# Mutating a nanobody against a Halomonas DUF4129 protein

The target is a DUF4129 domain-containing protein from Halomonas.

Target sequence: MADILSWTSLAMTGAGLFVGHILGRKQEKDNRNYHALVPIKEKLYAALDNKRDYVGWQAPTEEDIHRAIARLSKKKALKLSPLFSEYIDAQTFCLRTSEYGEPDFTVEQMSRYRQAADDLLKNL

Starting nanobody, numbered sequentially along its chain: QVQLVESGGGLVQAGGSLRLSCAASGFTFEIIAMRWYRQAPGKEREWVAAIAVGVDTTYYADSVKGRFTISRDNAKNTVYLQMNSLKPEDTAVYYCNVKTLVTLTRTERYWGQGTQVTVSA

The two are predicted to dock like this:
């Protein structure tokens, strides 16, 4: 009886330590990914304030996204890459200006940008 | 040997439908977007629709919303454009476009040769 309880107690302890280790590593990665995306989320909320017909200075830039990618796990970065890519493409058209410095993009390009920003935010 | 092969173009009367296909092969990098563009004679190439691969979110130009549907077949790396309620102004060469992820911060774009769509009044 003592030997049986000792073996089962040791096995239960070992399983608990292994599960705890796995969950702790997952928690650390989830926290890192969360903190990497907070700046993007904050800027997307500001950008989706639909009081403007243009991309405001508060919107996430391509550089902001690259900084977030550098901090994300590879798995998370790959999952978000299609959405990041569409956001950057749509934003680039809305940042064009004429040789006189005036906005040089269409209502359709701005609509695409707002959709890409909204879709990115919803999947963060 | 990357290949994009468009098909399904042709002549159709206004109000009709066509389904375009684009089969992608030979890609070694992860495909992250598949898109359709069109170019009418004397006009610049314009974006029509896109699908973000994996998450499968779809995007449409305002001029085609409600009439066109983009979709893809995960097993075949093939993107489709179902075009309904076609109008003469939809007449153009339709191009398939694929975007790949070369690094986490660098992408490459690939174009098909195009397929003609003609919508008669």
């Amino acid at each position: 009886m003592a030997d049986i309880l000792s073996w089962t107690s040791l096995a239960m302890t070992g399983a608990g330590l292994f599960v705890g280790h796995i969950l702790g590593r997952k928690q650390e990665k989830d926290n890192r990914n969360y903190h990497a995306l907070v700046p993007i989320k904050e800027k997307l909320y500001a950008a989706l304030d639909n009081k403007r017909d243009y991309v405001g200075w508060q919107a996430p830039t391509e550089e902001d996204i690259h900084r977030a990618i550098a901090r994300l796990s590879k798995k998370k970065a790959l999952k978000l890459s299609p959405l990041f890519s569409e956001y950057i493409d749509a934003q680039t058209f809305c940042l064009r200006t004429s040789e006189y410095g005036e906005p040089d993009f269409t209502v359709e390009q701005m609509s695409r940008y707002r959709q890409a920003a909204d879709d990115l935010l919803k999947n963060l | 040997q990357v290949q994009l092969v468009e098909s399904g173009g042709g002549l159709v009367q206004a109000g009709g439908s066509l389904r375009l296909s684009c089969a992608a092969s030979g890609f070694t990098f992860e495909i992250i977007a598949m898109r359709w563009y069109r170019q009418a004679p004397g006009k610049e190439r314009e974006w029509v629709a896109a699908i973000a691969v994996g998450v499968d979110t779809t995007y449409y130009a305002d001029s085609v919303k409600g009439r066109f549907t983009i979709s893809r077949d995960n097993a075949k790396n093939t993107v489709y454009l179902q075009m309904n309620s076609l109008k003469p102004e939809d007449t153009a060469v339709y191009y398939c476009n694929v975007k790949t992820l070369v690094t986490l911060t660098r992408t490459e774009r690939y174009w098909g040769q195009g397929t003609q769509v003609t919508v008669s009044a």

All structures and binding outcomes here are computer predictions, not measurements.

## CDR1 and the target surface near Pro82

Is binding impaired by Ile31Pro, at a CDR1 position with no steady target contact?

Prediction: Yes, it is impaired, and the starting design remains the reference, the best design so far. The mutant has no reliable binding pose. Contacts do not explain this, though proline may restrict the loop unfavorably in this particular sequence.

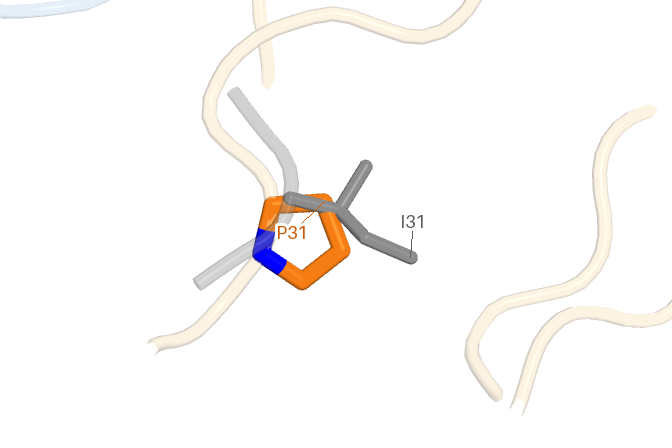
Ile31Pro, with the old side chain gray and the new one orange; target residues, blue in other close-ups, are too distant to appear. Only one of the repeated predictions is pictured each time, with dashes for its possible hydrogen bonds; the text goes by what most predictions agree on, which may be fewer bonds.

If we swap in Ile32Pro, replacing a side chain that rests against target Pro82, does the binder hold on any differently?

Prediction: Yes, its hold weakens, and no convincing complex forms. Proline probably cannot reproduce isoleucine's nonpolar contact, and it may also bend CDR1.

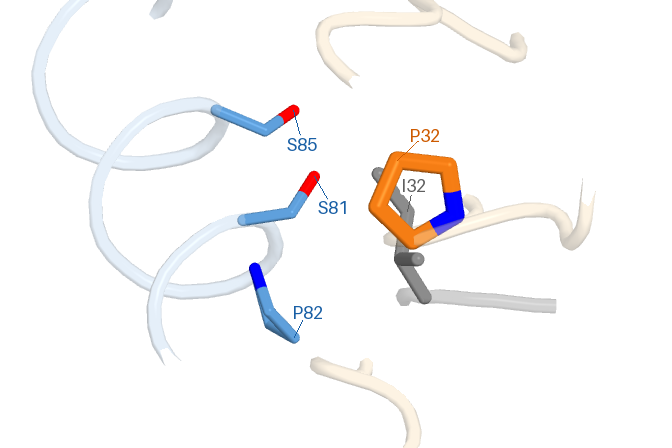
Ile32Pro beside target Ser81, Pro82 and Ser85.

After Ile32Arg, at that same contact with target Pro82, does the nanobody bind more or less avidly?

Prediction: Less avidly, it seems, and its placement is uncertain. A long, charged side chain is likely a poor partner for the target's nonpolar proline ring.

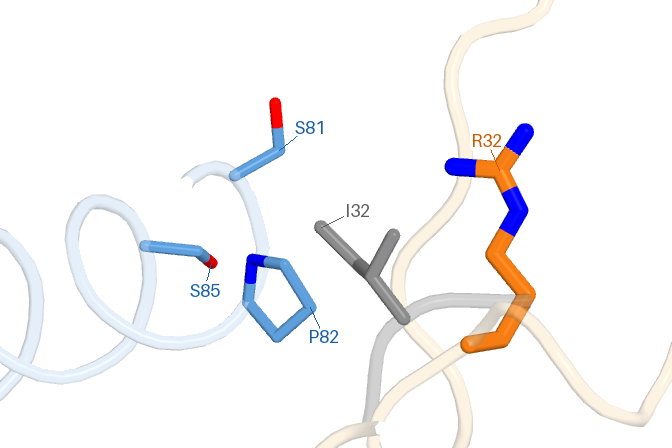
Ile32Arg, overlaid on the reference pose, near target Ser81, Pro82 and Ser85.

## CDR3 and target Asp89

Is the binder improved by Lys99Arg, where the lysine hydrogen-bonds to target Ser85 and forms a salt bridge with target Asp89?

Prediction: It appears not; binding worsens, with no dependable pose. The positive charge is kept, so arginine's larger, flatter head may be what fits badly.

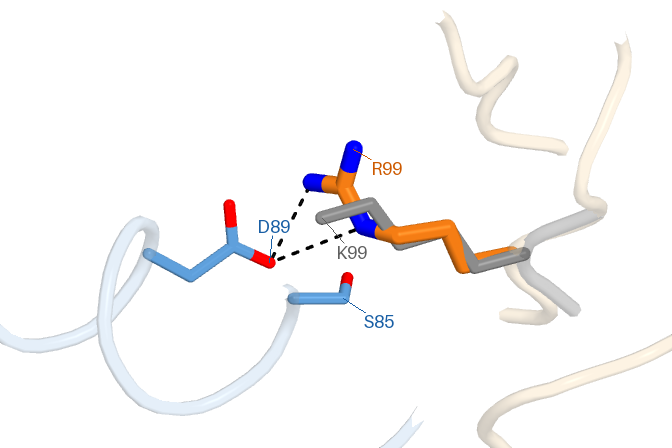
Lys99Arg with target Ser85 and Asp89.

What does Arg109Lys, at a CDR3 residue without a lasting target contact, do to the interaction?

Prediction: It tightens the interaction, and this mutant becomes the reference. Lys109 forms a salt bridge with target Asp89, perhaps because its compact charged tip is easier to place here. Elsewhere, binder Arg35 pairs with target Glu86, binder Thr57 hydrogen-bonds to target Asp119, and binder Tyr59 meets target Ala116.

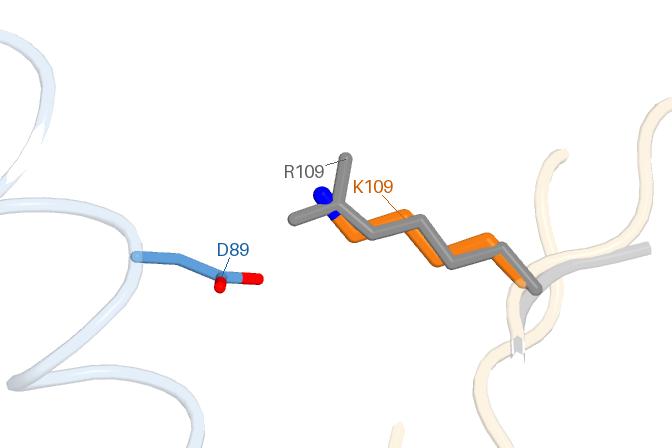
Arg109Lys with target Asp89.

## CDR2 and the target helix bearing Asp119

Do Glu30Leu, Ala50Val, Tyr59Gln and Leu104Trp together help or hurt? Binder Glu30 and Ala50 only graze target Leu78 and Glu86, respectively. Tyr59 lies against target Gln115, Ala116 and Asp119, hydrogen-bonding to the last, while Leu104 nestles among target Ile69, Ala77 and Leu78.

Prediction: They hurt badly, leaving no credible pose. Losing the tyrosine ring or crowding the leucine's site could be responsible, but the mutations cannot be separated.

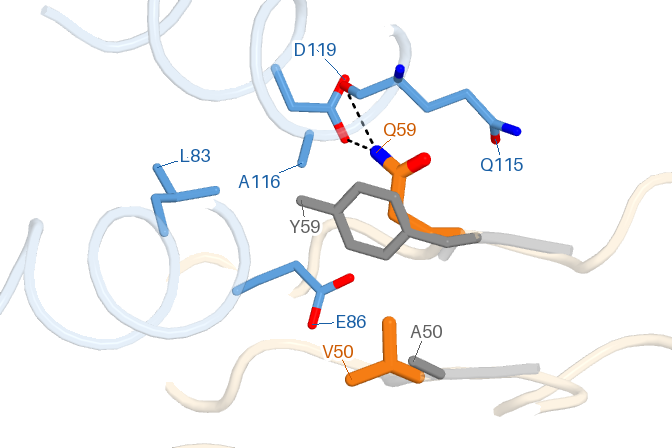
Tyr59Gln and Ala50Val near target Glu86, Gln115, Ala116 and Asp119.

Is binding impaired by Thr57Ile, where the threonine touches and hydrogen-bonds to target Asp119?

Prediction: Yes, it is impaired. Ile57 leans on target Leu83 instead. Binder Tyr59 loses its contact with target Ala116 and its hydrogen bond to target Asp119, and binder Arg35 loses its bridge to target Glu86. Added bulk, along with the missing hydroxyl, may unsettle these neighbors.

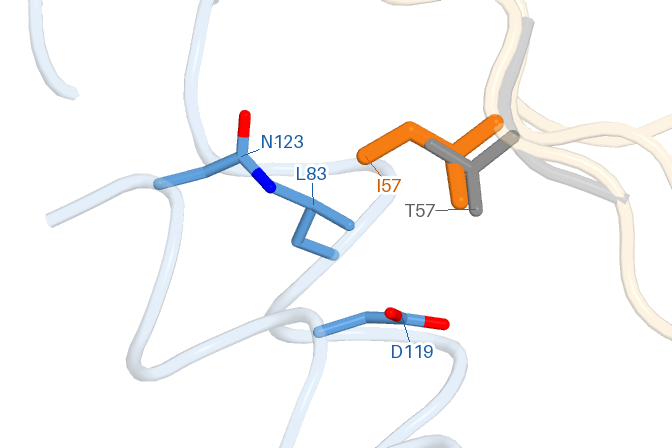
Thr57Ile among target Leu83, Asp119 and Asn123.

If we swap in Tyr59Val, removing the ring that spans target Gln115, Ala116 and Asp119, does the binder's hold change?

Prediction: Yes, it loses much of its hold, and no pose can be trusted. Valine is probably too short to cover this stretch of helix, which suggests that the tyrosine's broad ring matters.

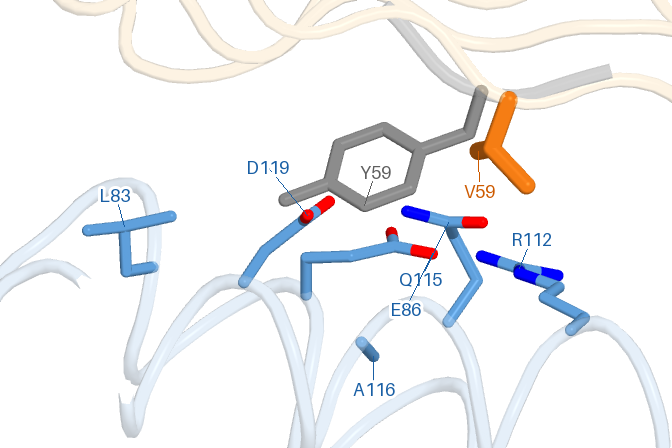
Tyr59Val facing target Glu86, Gln115, Ala116 and Asp119.

## The target helix from Pro82 to Asp89

After Lys99Glu, which reverses the charge of a residue bonded to target Ser85 and Asp89, does the nanobody bind more or less avidly?

Prediction: More avidly, it seems, making this the new reference. Glu99 keeps the hydrogen bond to target Ser85 but sits near the like-charged target Asp89. Binder Arg35 now presses against that aspartate, while binder Thr57 loses its hydrogen bond to target Asp119.

The contacts alone do not explain the gain. Possibly the binder's Arg35, Lys99 and Lys109 crowd too much positive charge together, and glutamate balances the cluster.

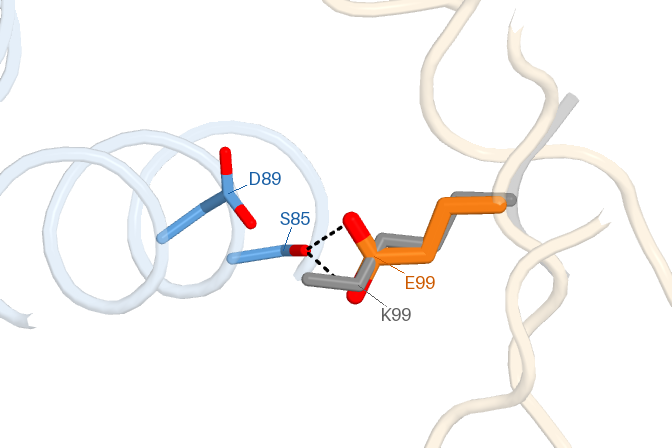
Lys99Glu with target Ser85 and Asp89.

Is the binder improved by Ala50Arg with Ala52Glu? In CDR2, Ala50 brushes target Glu86 and Ala52 sits against target Pro82.

Prediction: It appears not; binding worsens greatly and the complex is poorly defined. These alanines likely occupy spaces too tight for long, charged side chains, though either mutation could be the main cause.

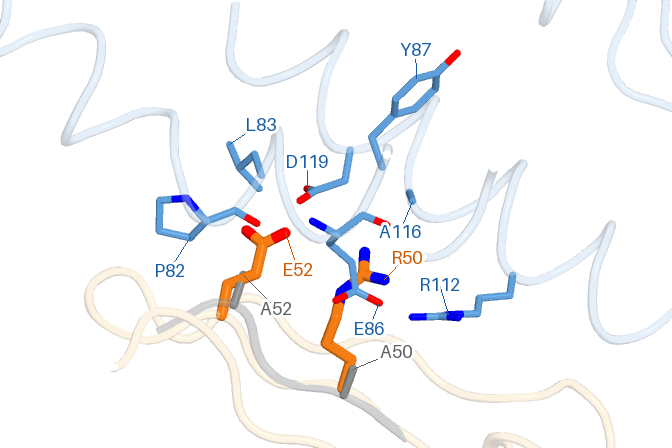
Ala50Arg and Ala52Glu, overlaid on the reference pose, near target Pro82, Leu83 and Glu86.

What do Ile32Glu, Ala33Arg, Arg35Asp and Thr57His do to the interaction? Ile32 contacts target Pro82 and Ser85, Ala33 skims target Glu86, Arg35 bridges to target Glu86 and Asp89, and Thr57 touches target Asp119.

Prediction: They loosen it severely, and no reliable pose emerges. Placing Asp35 opposite the target's acidic pair is a plausible cause, but the other mutations may contribute.

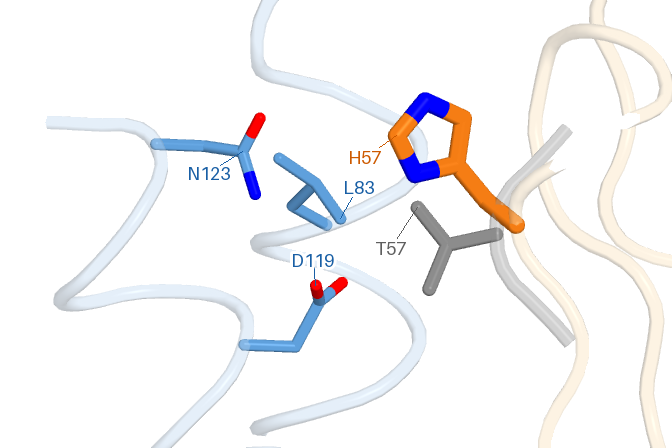
Thr57His, overlaid on the reference pose, with target Leu83, Asp119 and Asn123.

Do Ile32Met, Thr57Ile, Leu104Ile and Lys109Asn help or hurt? In the reference, Ile32 meets target Pro82 and Ser85, Thr57 meets target Asp119, Leu104 covers target Ile69, Ala77 and Leu78, and Lys109 pairs with target Asp89.

Prediction: They hurt a great deal. Met32 trades target Pro82 for Ser81, Ile57 makes only glancing contacts, Ile104 misses target Leu78, and Asn109 has no steady partner. Binder Leu101 also leaves target Ser81. Poorer packing and the lost salt bridge probably add up.

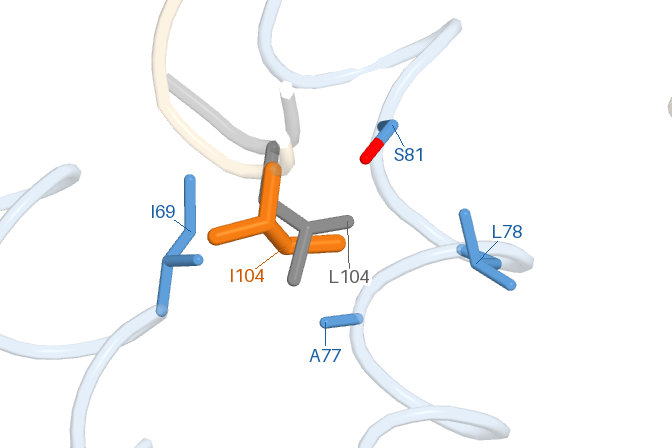
Leu104Ile with target Ile69, Ala77, Leu78 and Ser81.

Is binding impaired by Arg35Thr alone? This CDR1 arginine forms salt bridges with target Glu86 and Asp89, but also lies near the positive target Arg112.

Prediction: Yes, severely. Thr35 makes no lasting target contact. Arginine's reach to the acidic pair evidently outweighs any repulsion from target Arg112.

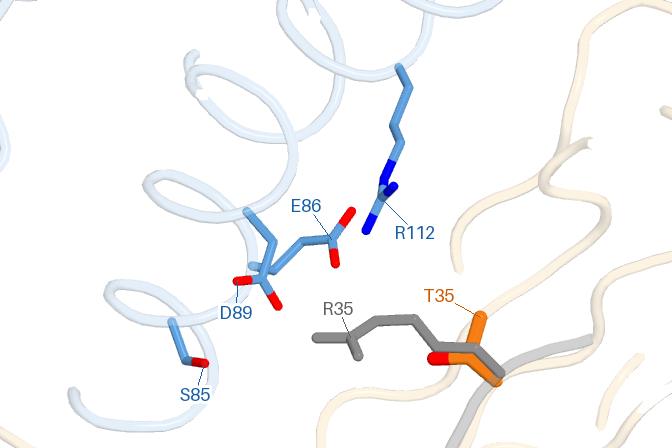
Arg35Thr with target Ser85, Glu86, Asp89 and Arg112.

## The binder loops around target Pro82

If we swap Ile31Pro into the current reference, where Ile31 still has no steady target partner, does the binder hold on any differently?

Prediction: Not really; the hold is about the same, and the reference stays. Pro31 makes no steady contact either. The same mutation harms the starting design, so its cost seems to depend on the rest of the sequence, which now includes Glu99 and Lys109.

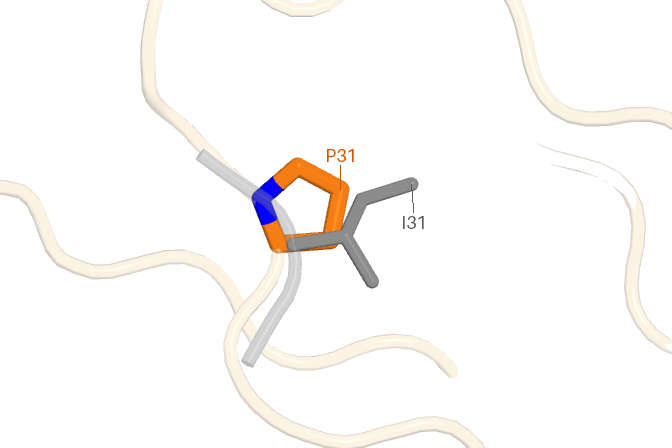
Ile31Pro, with no target residue near enough to draw.

After Ala33Ile and Thr100Val, does the nanobody bind more or less avidly? Ala33 scarcely reaches target Glu86, and Thr100 in CDR3 has no stable target contact.

Prediction: More avidly, it seems, and both mutations enter the reference. Ile33 lies across target Pro82, Ser85 and Glu86, while Val100 stays out of contact. Binder Ala52 loses target Pro82, and binder Glu99 loses its hydrogen bond to target Ser85. Filling space at position 33 is a plausible explanation, but neither mutation is tested alone.

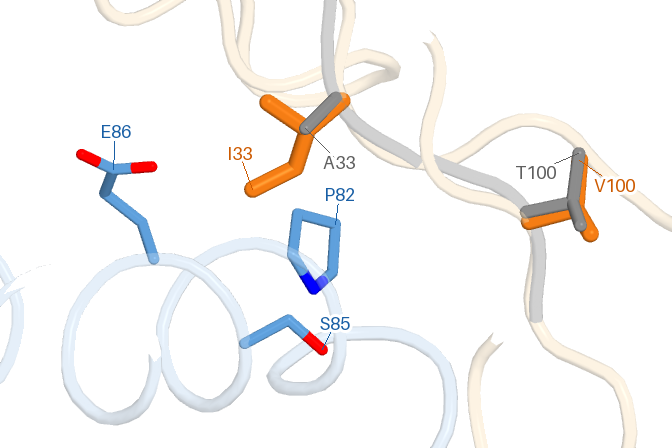
Ala33Ile and Thr100Val with target Pro82, Ser85 and Glu86.

Is the binder improved by Ile33Leu, Val53Asn, Gly54Pro and Thr57Val? Ile33 covers target Pro82, Ser85 and Glu86, Val53 grazes target Pro82, Gly54 has no steady contact, and Thr57 touches target Asp119.

Prediction: It appears so, and the mutant becomes the reference. Leu33 and Asn53 keep their predecessors' contacts, Pro54 settles against target Pro82, and Val57 touches both target Leu83 and Asp119. Binder Ala52 and Glu99 recover their lost contacts and binder Val55 reaches target Lys79, although binder Tyr59 gives up its hydrogen bond to target Asp119. Broader nonpolar contact may explain the group's gain.

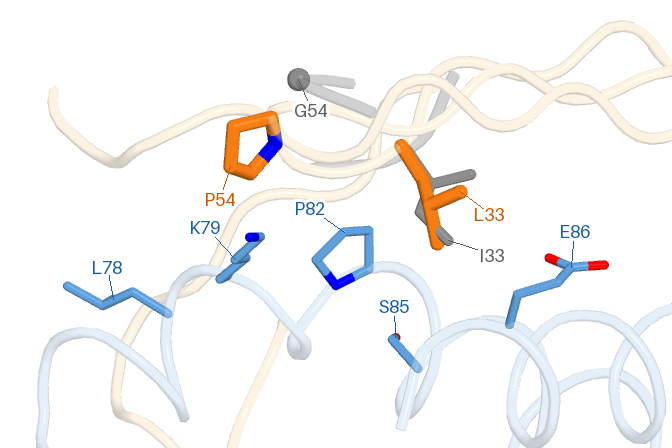
Ile33Leu and Gly54Pro with target Lys79, Pro82, Ser85 and Glu86.

What do Asn53Gln, Val55Phe, Asp56Gly and Lys109Asp do to the interaction? Asn53 brushes target Pro82, Val55 rests on target Lys79 and Leu83, Asp56 has no steady partner, and Lys109 bridges to target Asp89.

Prediction: They loosen it greatly. Gln53 and Gly56 gain no contacts, Phe55 loses target Leu83, Asp109 disengages, and binder Ile32 leaves target Ser81. Binder Arg35 gains a bridge to target Asp89, but binder Glu99 also comes near that acid. Excess negative charge and a poorer CDR2 fit may both contribute.

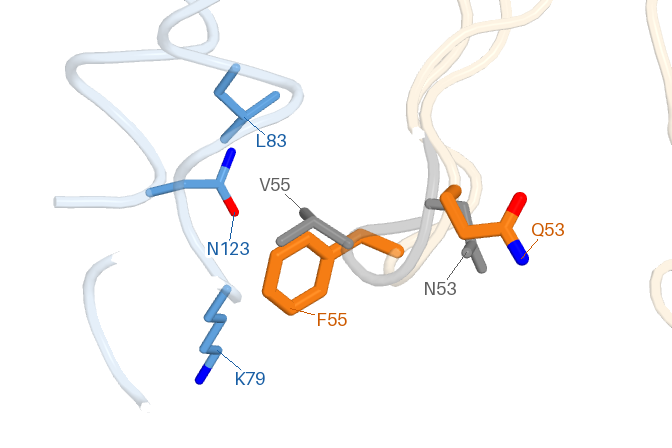
Val55Phe and Asn53Gln with target Lys79, Leu83 and Asn123.

Do Asn53Ser, Pro54Gly, Val55Ile and Lys109Arg help or hurt? Asn53 skims target Pro82 and Pro54 rests on it, Val55 meets target Lys79 and Leu83, and Lys109 pairs with target Asp89.

Prediction: Neither, so the reference stays. Ser53 still skims the target, Gly54 loses contact, Ile55 adds target Asn123, and Arg109 keeps the salt bridge. Gains and losses may cancel, and in this setting arginine can apparently take lysine's role.

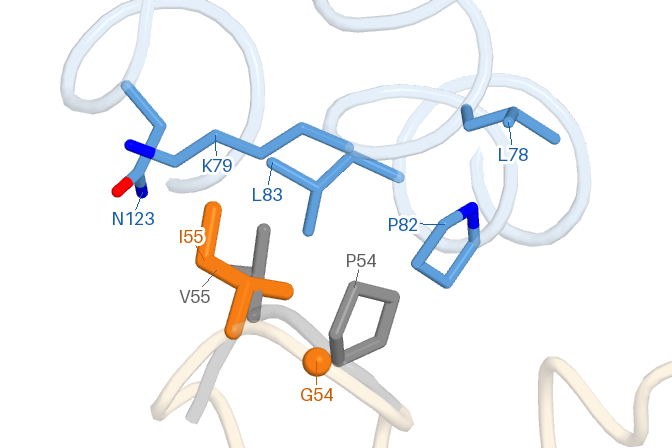
Val55Ile and Pro54Gly with target Lys79, Pro82, Leu83 and Asn123.

## The whole interface

The best design carries Ala33Leu, Val53Asn, Gly54Pro, Thr57Val, Lys99Glu, Thr100Val and Arg109Lys, and is predicted to bind far better than the starting nanobody.

Final sequence: QVQLVESGGGLVQAGGSLRLSCAASGFTFEIILMRWYRQAPGKEREWVAAIANPVDVTYYADSVKGRFTISRDNAKNTVYLQMNSLKPEDTAVYYCNVEVLVTLTRTEKYWGQGTQVTVSA

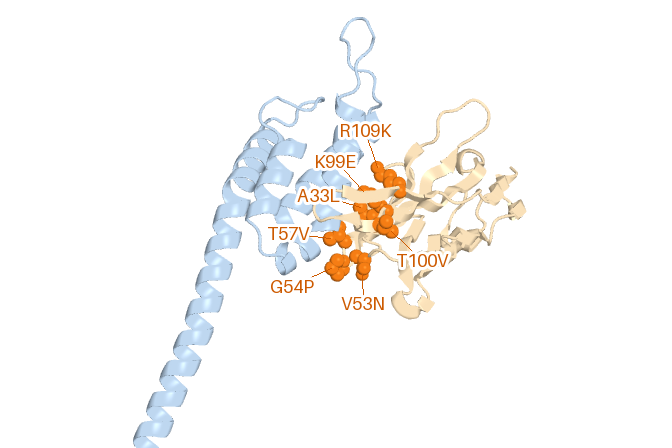
The final complex, with the target pale blue, the binder pale orange and side chains that differ from the start as orange spheres.

What does this target want from a binder?

The predictions favor close nonpolar cover around target Pro82 and Leu83, supplied by binder Ile32, leucine or isoleucine at 33, a small Ala52, and Pro54, Val55 and Val57. Several of these are tested only in groups. On either side, the favored designs keep aromatic binder Tyr59 against target Gln115 and Asp119, and binder Leu104 against target Ile69, Ala77 and Leu78.

For the target's acidic Glu86 and Asp89, the predictions favor binder Arg35 and a positive residue at 109, with lysine best supported. At neighboring binder position 99, however, glutamate fares better than lysine, and arginine fares worse.

They argue against shortening binder Arg35 or Tyr59, placing proline or arginine at 32, and using isoleucine at 57. With less certainty, since these mutations come in combinations, they also discourage large charged residues at 50 and 52 and removing the positive charge at 109.